# Reading the interface of a minibinder against CheW

The target is the chemotaxis protein CheW from Sphingobium, and the starting design is an 82-residue minibinder.

Target sequence: MNDSLFLFATVAGTDIAMPTHELEAVVRLGEIVPIARTAPQVRGLAALRSRVLTIIDVRTLVTGELTEMGTSPLAIVAEVEGHTYGLLIDTVSDICPVEGGILPVRGRVRAAWEPYADGMILYEERLHLAVSIPDFIRQPALAAAA

Starting design: MRLSRDELRRLERIFREMREELDDIQEGDIIVLKFKLSKEEYREMLKEKKKLSKEYPDITIELEFHEDKKGNPYAFVIFTNN

The predicted pose of the binder on its target:
């Protein structure tokens, strides 16, 4: 009845999954123009056709390290609270339905991921952290607490 | 059955977006676009998929038609460059 499609992706060495109703696109971006005096994860602005995106570096949120960007980084595009964001990720592996739902978090989850992890999804015999796109935007980086 | 002038202009913009992504797709990429559109507009997108598949033979193009929680129709367009 209600097929829930999930995007399966990798960022900072971690397999993640997220519901597709939260995203608008997965695309490669052009030039990211840095902006000053922002949180470390805010890498700048990018244009996507007629829209301007605020670019969020998920690796920075979970590791404190900046993504080494090439000329065309891969991003998840989402609208959160009326603003459009691009979330930098490393790869996308699939987009498909998940029928078993989201399992509780079991075992060890890296502490840096705990603010973002809503559960686990088993896909192709590998566990993926179920995450929610707005959480990356609403959760301040630990470094920003200074 | 019949698309309005505004609907035709919107489809033209959607098809242009699809082509721009197809032109920029890199080896190994999976690219995903989501468009709000009616079932009538989706039927036109199916025709465009056939045209684009001939033009970009190395790219797998998948289309899926869905409704959101409020019943608003939308489609996913998925490009896979193997």
């Amino acid at each position: 009845m209600n097929d829930s499609l999930f995007l399966f992706a990798t960022v900072a060495g971690t397999d993640i999954a997220m519901p597709t109703h939260e995203l608008e696109a997965v695309v490669r971006l052009g030039e990211i123009v840095p902006i000053a005096r922002t949180a470390p994860q805010v890498r700048g602005l990018a244009a996507l056709r007629s829209r301007v995106l605020t670019i969020i570096d998920v690796r920075t949120l979970v590791t404190g390290e900046l993504t080494e960007m090439g000329t065309s980084p891969l991003a998840i595009v989402a609208e959160v609270e009326g603003h459009t964001y691009g979330l930098l990720i490393d790869t996308v592996s699939d987009i498909c339905p998940v029928e078993g739902g989201i399992l509780p978090v079991r075992g060890r989850v890296r502490a840096a991921w705990e603010p973002y992890a809503d559960g686990m999804i088993l896909y192709e015999e590998r566990l993926h952290l179920a995450v929610s796109i707005p959480d990356f935007i609403r959760q301040p980086a630990l470094a920003a607490a200074a | 059955m019949r698309l309005s002038r505004d609907e035709l202009r919107r489809l033209e913009r959607i098809f242009r977006e699809m082509r721009e992504e197809l032109d920029d797709i890199q080896e190994g990429d999976i690219i995903v676009l989501k468009f709000k559109l009616s079932k009538e507009e989706y039927r036109e997108m199916l025709k465009e998929k056939k045209k684009l598949s001939k033009e970009y033979p190395d790219i797998t193009i998948e289309l899926e038609f869905h409704e959101d929680k409020k019943g608003n129709p939308y489609a996913f367009v998925i490009f896979t460059n193997n």

All structures and binding outcomes here are computed: presumably reasonable guesses, but never measured.

The binder lays its first strand alongside a target strand, with backbone hydrogen bonds from binder V32 to target V26 and from binder K34 to target E24. Binder I30, I31, V32, F76 and I78 cover a largely nonpolar surface that includes target L5, V26, V27, V92 and I95. On the binder's first helix, E17, E20 and E21 form salt bridges with target R49, while binder Q26 and D29 engage target R28.

Each step makes substitutions in the incumbent, the best binder design so far.

## 1. D29→H and E64→V

In the variant with D29→H and E64→V, the predicted hold on the target is much weaker. D29 forms a salt bridge with target R28 that a mostly neutral histidine is unlikely to preserve, while E64, on the second strand, only grazes target L5. The variant cannot be placed reliably, so its own contacts are unknown.

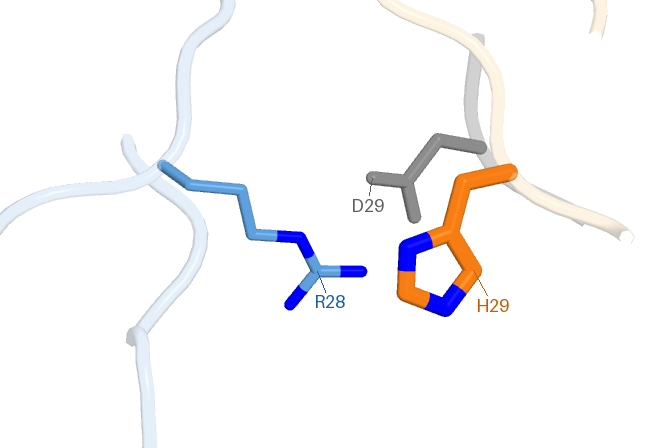
D29→H beside target R28, with the old side chain gray, the new one orange and the target blue. Only one of the repeated predictions is pictured each time, with dashes for its possible hydrogen bonds; the text counts only contacts that most of the models share.

## 2. D29→Y and E64→Y

Introduced together, D29→Y and E64→Y are a large setback for predicted binding. No dependable arrangement of the complex emerges. Tyrosine can stack against arginine, but it offers target R28 no opposing charge, which may contribute.

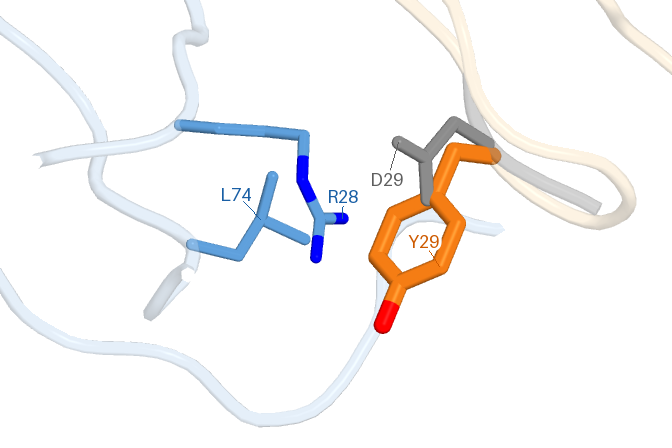
D29→Y with target R28 and L74.

## 3. D29→Y and I31→F

Following D29→Y and I31→F, computed affinity falls sharply relative to the incumbent. The charge facing target R28 is again removed, and a bulky ring replaces the isoleucine resting on target V27. Crowding is possible, although the variant's position is too uncertain to confirm it.

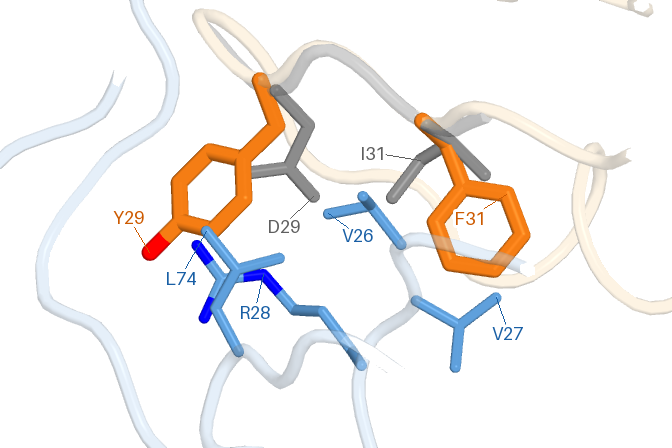
I31→F and D29→Y, overlaid on the incumbent's pose, with target V26, V27, R28 and L74.

## 4. D29→F and I30→L

D29→F and I30→L, both in the first strand, strongly disfavor modelled binding. In the incumbent, I30 lies against target V92 and S93; the variant has no trustworthy pose. Leucine generally suits a strand less well than isoleucine, but its effect cannot be separated from losing the aspartate.

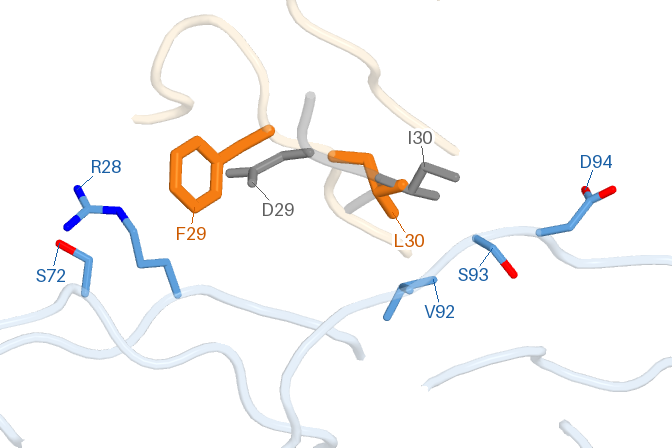
I30→L and D29→F with target R28, V92, S93 and D94.

## 5. I30→P and K34→E

The variant carrying I30→P and K34→E is predicted to associate far less readily than the incumbent. K34 hydrogen-bonds to the backbone of target T20 and L23, and a glutamate side chain cannot donate such bonds. Proline, meanwhile, may distort the pairing strand. Without a reliable pose, either explanation remains an inference.

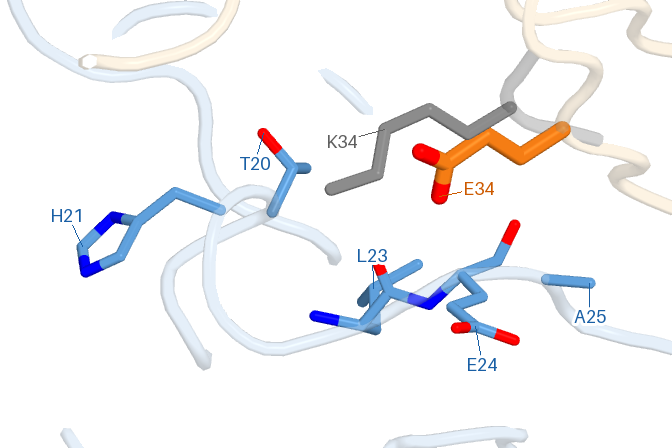
K34→E with target T20, H21, L23 and E24.

## 6. I31→D and L33→F

Should I31→D and L33→F be adopted, the target is expected to be held much more weakly. Aspartate brings a charge to the nonpolar contact with target V27, plausibly a costly place to shed water. L33 only brushes target E24, A25 and V27, and where its replacement sits is unresolved because the variant does not dock convincingly.

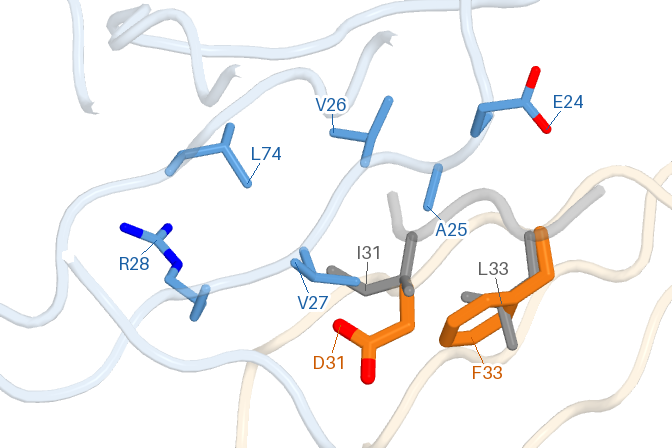
L33→F and I31→D with target E24, A25, V26 and V27.

## 7. I30→T and L33→R

With I30→T and L33→R, the modelled hold on the target is far weaker. T30 still touches target V92 but gives up target S93, and R33 comes close to target R49, suggesting repulsion between positive charges. Elsewhere, binder E21 stops packing against target V27, and binder Q26 loses its hydrogen bond to target R28.

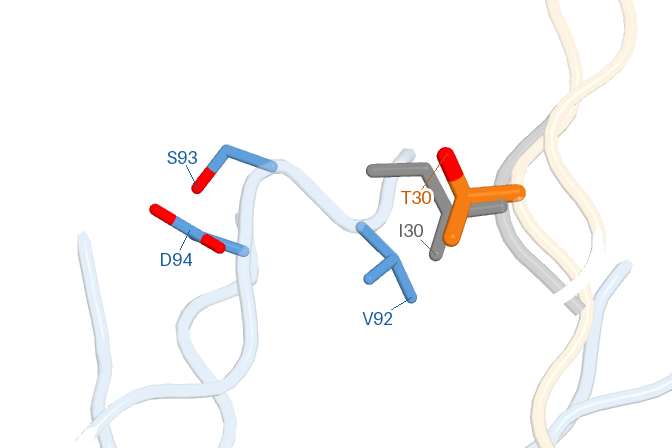
I30→T with target V92, S93 and D94.

## 8. E21→Q and D29→N

E21→Q and D29→N are a major setback for predicted binding. Each turns an acid into a similarly sized amide, removing the charges that pair with target R49 and R28, respectively. The variant's placement is uncertain, but the result suggests that shape alone is insufficient at one or both sites.

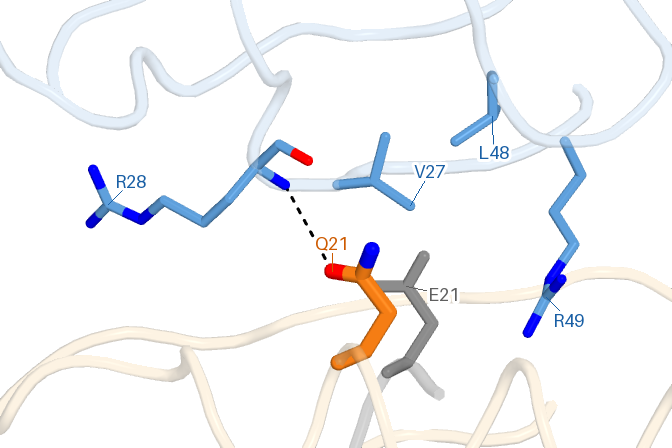
E21→Q with target V27, R28, L48 and R49.

## 9. D29→N and I31→L

Predicted affinity drops steeply after D29→N and I31→L. L31 keeps the contact with target V27, while N29 makes a hydrogen bond to target R28 in place of the salt bridge. Hydrogen bonds from binder Q26 to target R28 and from binder K34 to the backbone of target L23 disappear, though binder F76 gains contact with target I95. A looser grip on the arginine is a plausible cause.

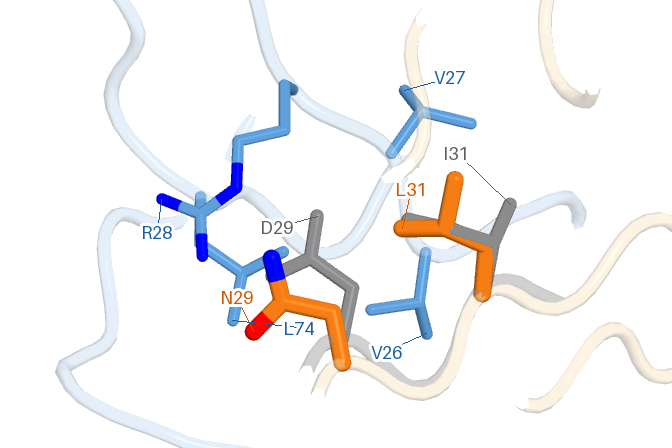
I31→L and D29→N with target V26, V27 and R28.

## 10. D29→R and K34→R

D29→R and K34→R weigh heavily against computed binding. The first puts a positive charge where the partner of target R28 belongs, presumably inviting repulsion. The second keeps its charge but brings a broader group toward the backbone of target T20 and L23. No reliable complex is available to distinguish their effects.

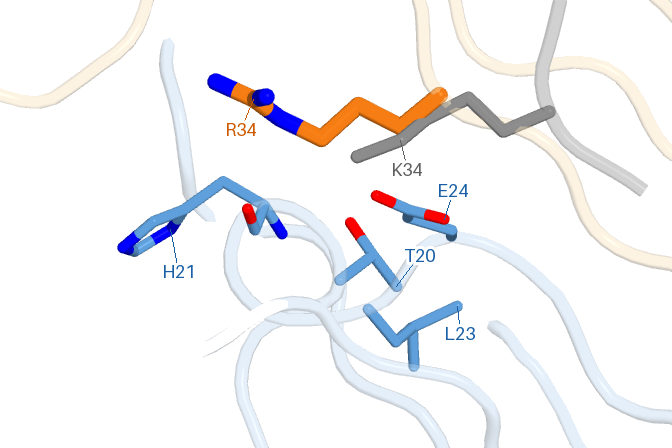
K34→R with target T20, H21, L23 and E24.

## 11. E20→Y and K34→Y

A binder bearing E20→Y and K34→Y is expected to associate much less readily. E20's salt bridge with target R49 is lost, and Y20 finds no lasting contact. Y34 retains backbone pairing and packing with target E24, but lacks lysine's hydrogen bonds to target T20 and L23. The contacts do not reveal which substitution costs more.

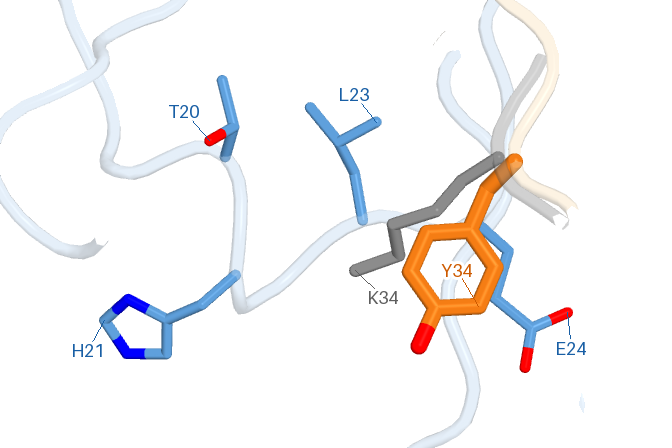
K34→Y with target T20, H21, L23 and E24.

## 12. E20→M and V32→E

If E20→M and V32→E are adopted, the predicted grip loosens greatly. V32 nestles against target V26 and I95, where burying a glutamate would probably be unfavorable, and methionine cannot keep E20's salt bridge with target R49. The variant settles into no dependable position.

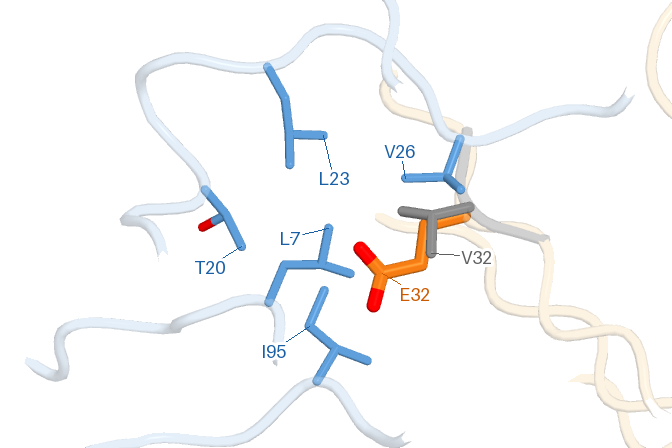
V32→E, overlaid on the incumbent's pose, with target L7, L23, V26 and I95.

## 13. E17→D and K34→T

In the variant with E17→D and K34→T, the predicted hold is stronger. The shorter D17 preserves both packing and the salt bridge with target R49. T34 keeps strand pairing and packing with target E24, exchanging lysine's bonds to target T20 and L23 for a further hydrogen bond to the backbone of target E24. Binder I30 now reaches target I95, and binder V32 reaches target L23.

Threonine's preference for strands may help seat this edge, although neither substitution is tested alone. Both are carried forward in the new incumbent.

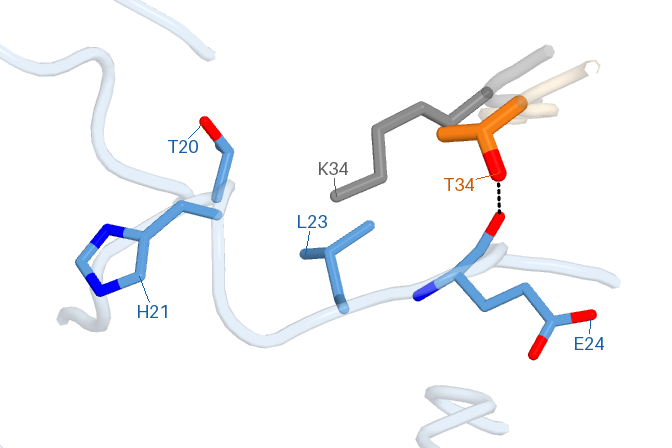
K34→T with target T20, H21, L23 and E24.

## 14. D17→Y and L33→K

Introduced into this incumbent, D17→Y and L33→K are a severe setback for modelled binding. Tyrosine removes an acidic partner of target R49, while lysine adds positive charge at a position that skims the same arginine. A poorer charge match is likely, though the variant cannot be positioned with confidence.

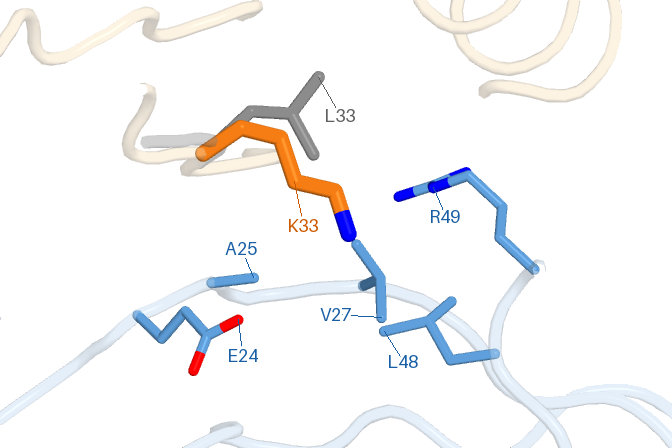
L33→K, overlaid on the incumbent's pose, with target E24, A25, V27 and R49.

## 15. E21→N and F76→Y

Following E21→N and F76→Y, computed affinity decreases greatly. E21 lies against target V27 and R49 and forms a salt bridge with the latter, whereas the shorter, neutral N21 scarcely reaches target V27. On the third strand, Y76 trades packing against target L5 and T20 for hydrogen bonds to that threonine. Binder V32 also loses contact with target L23. The new polar bonds apparently do not repay these losses.

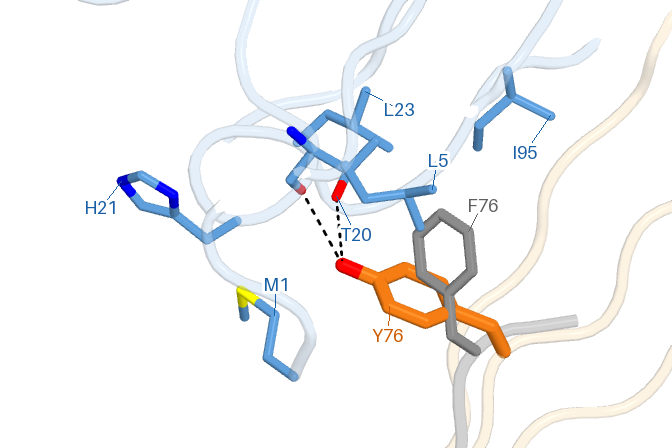
F76→Y with target L5, T20, L23 and I95.

## 16. E20→R and D29→F

E20→R and D29→F strongly disfavor predicted binding. E20 has only marginal contact with target R49 in this incumbent, but arginine there could repel it. Phenylalanine removes the charge paired with target R28. Again, the variant's own contacts cannot be established.

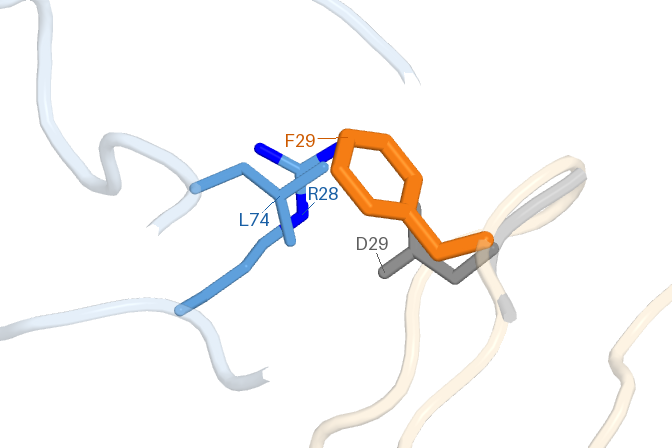
D29→F, overlaid on the incumbent's pose, with target R28 and L74.

## 17. D24→R and H66→R

The variant with D24→R and H66→R is predicted to associate more readily than the incumbent. On the binder's first helix, D24 has no stable contact, whereas R24 hydrogen-bonds to the backbone of target R28. On its second strand, H66 merely grazes target L5, whereas R66 hydrogen-bonds to target T20.

Arginine's reach seems to add bonds that outweigh the lost packing of binder V32 against target L23 and binder F76 against target L5. Each substitution's share is unknown, and both are kept.

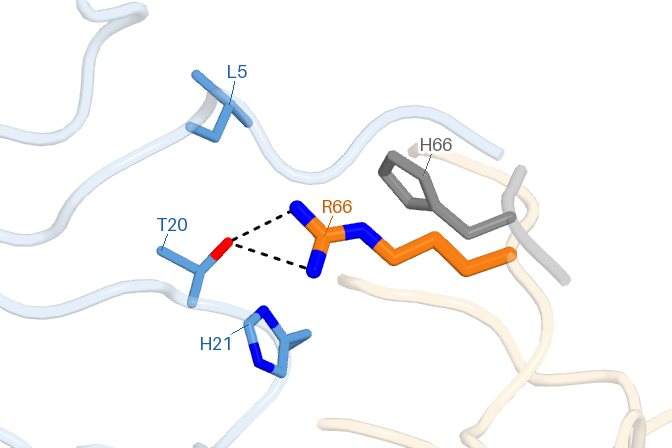
H66→R with target L5, T20 and H21.

## The resulting design and what the target wants

The best design overall carries E17→D, D24→R, K34→T and H66→R. Its interface is modelled with confidence, and its predicted binding is far better than that of the starting design.

Final design: MRLSRDELRRLERIFRDMREELDRIQEGDIIVLTFKLSKEEYREMLKEKKKLSKEYPDITIELEFREDKKGNPYAFVIFTNN

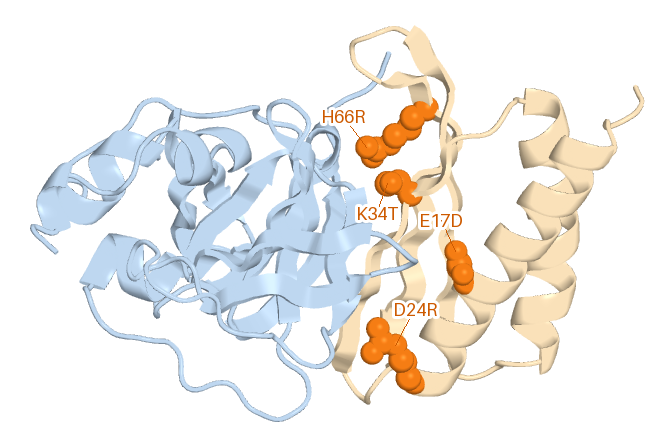
The whole final complex, with the target pale blue, the binder pale orange and the side chains that differ from the start as orange spheres.

The predictions favor a binder strand paired with target E24 and V26 through positions 34 and 32. Around it they favor nonpolar side chains: binder I30, I31 and V32 against target V26, V27, V92 and I95, supported by binder F76 and I78. Threonine suits position 34. Because substitutions always come in pairs, these individual preferences are inferred.

At the edges, the predictions favor aspartate at binder position 29 and glutamine at 26 to meet target R28, with acids at 17 and 21 near target R49. Every variant that replaces D29 fares far worse. Long hydrogen-bond donors fit at binder positions 24 and 66, reaching the backbone of target R28 and target T20's side chain.

The predictions argue against charged or polar replacements at binder positions 30 to 32, proline in the pairing strand, positive charge at position 33, and removal of the acids that pair with the target's arginines.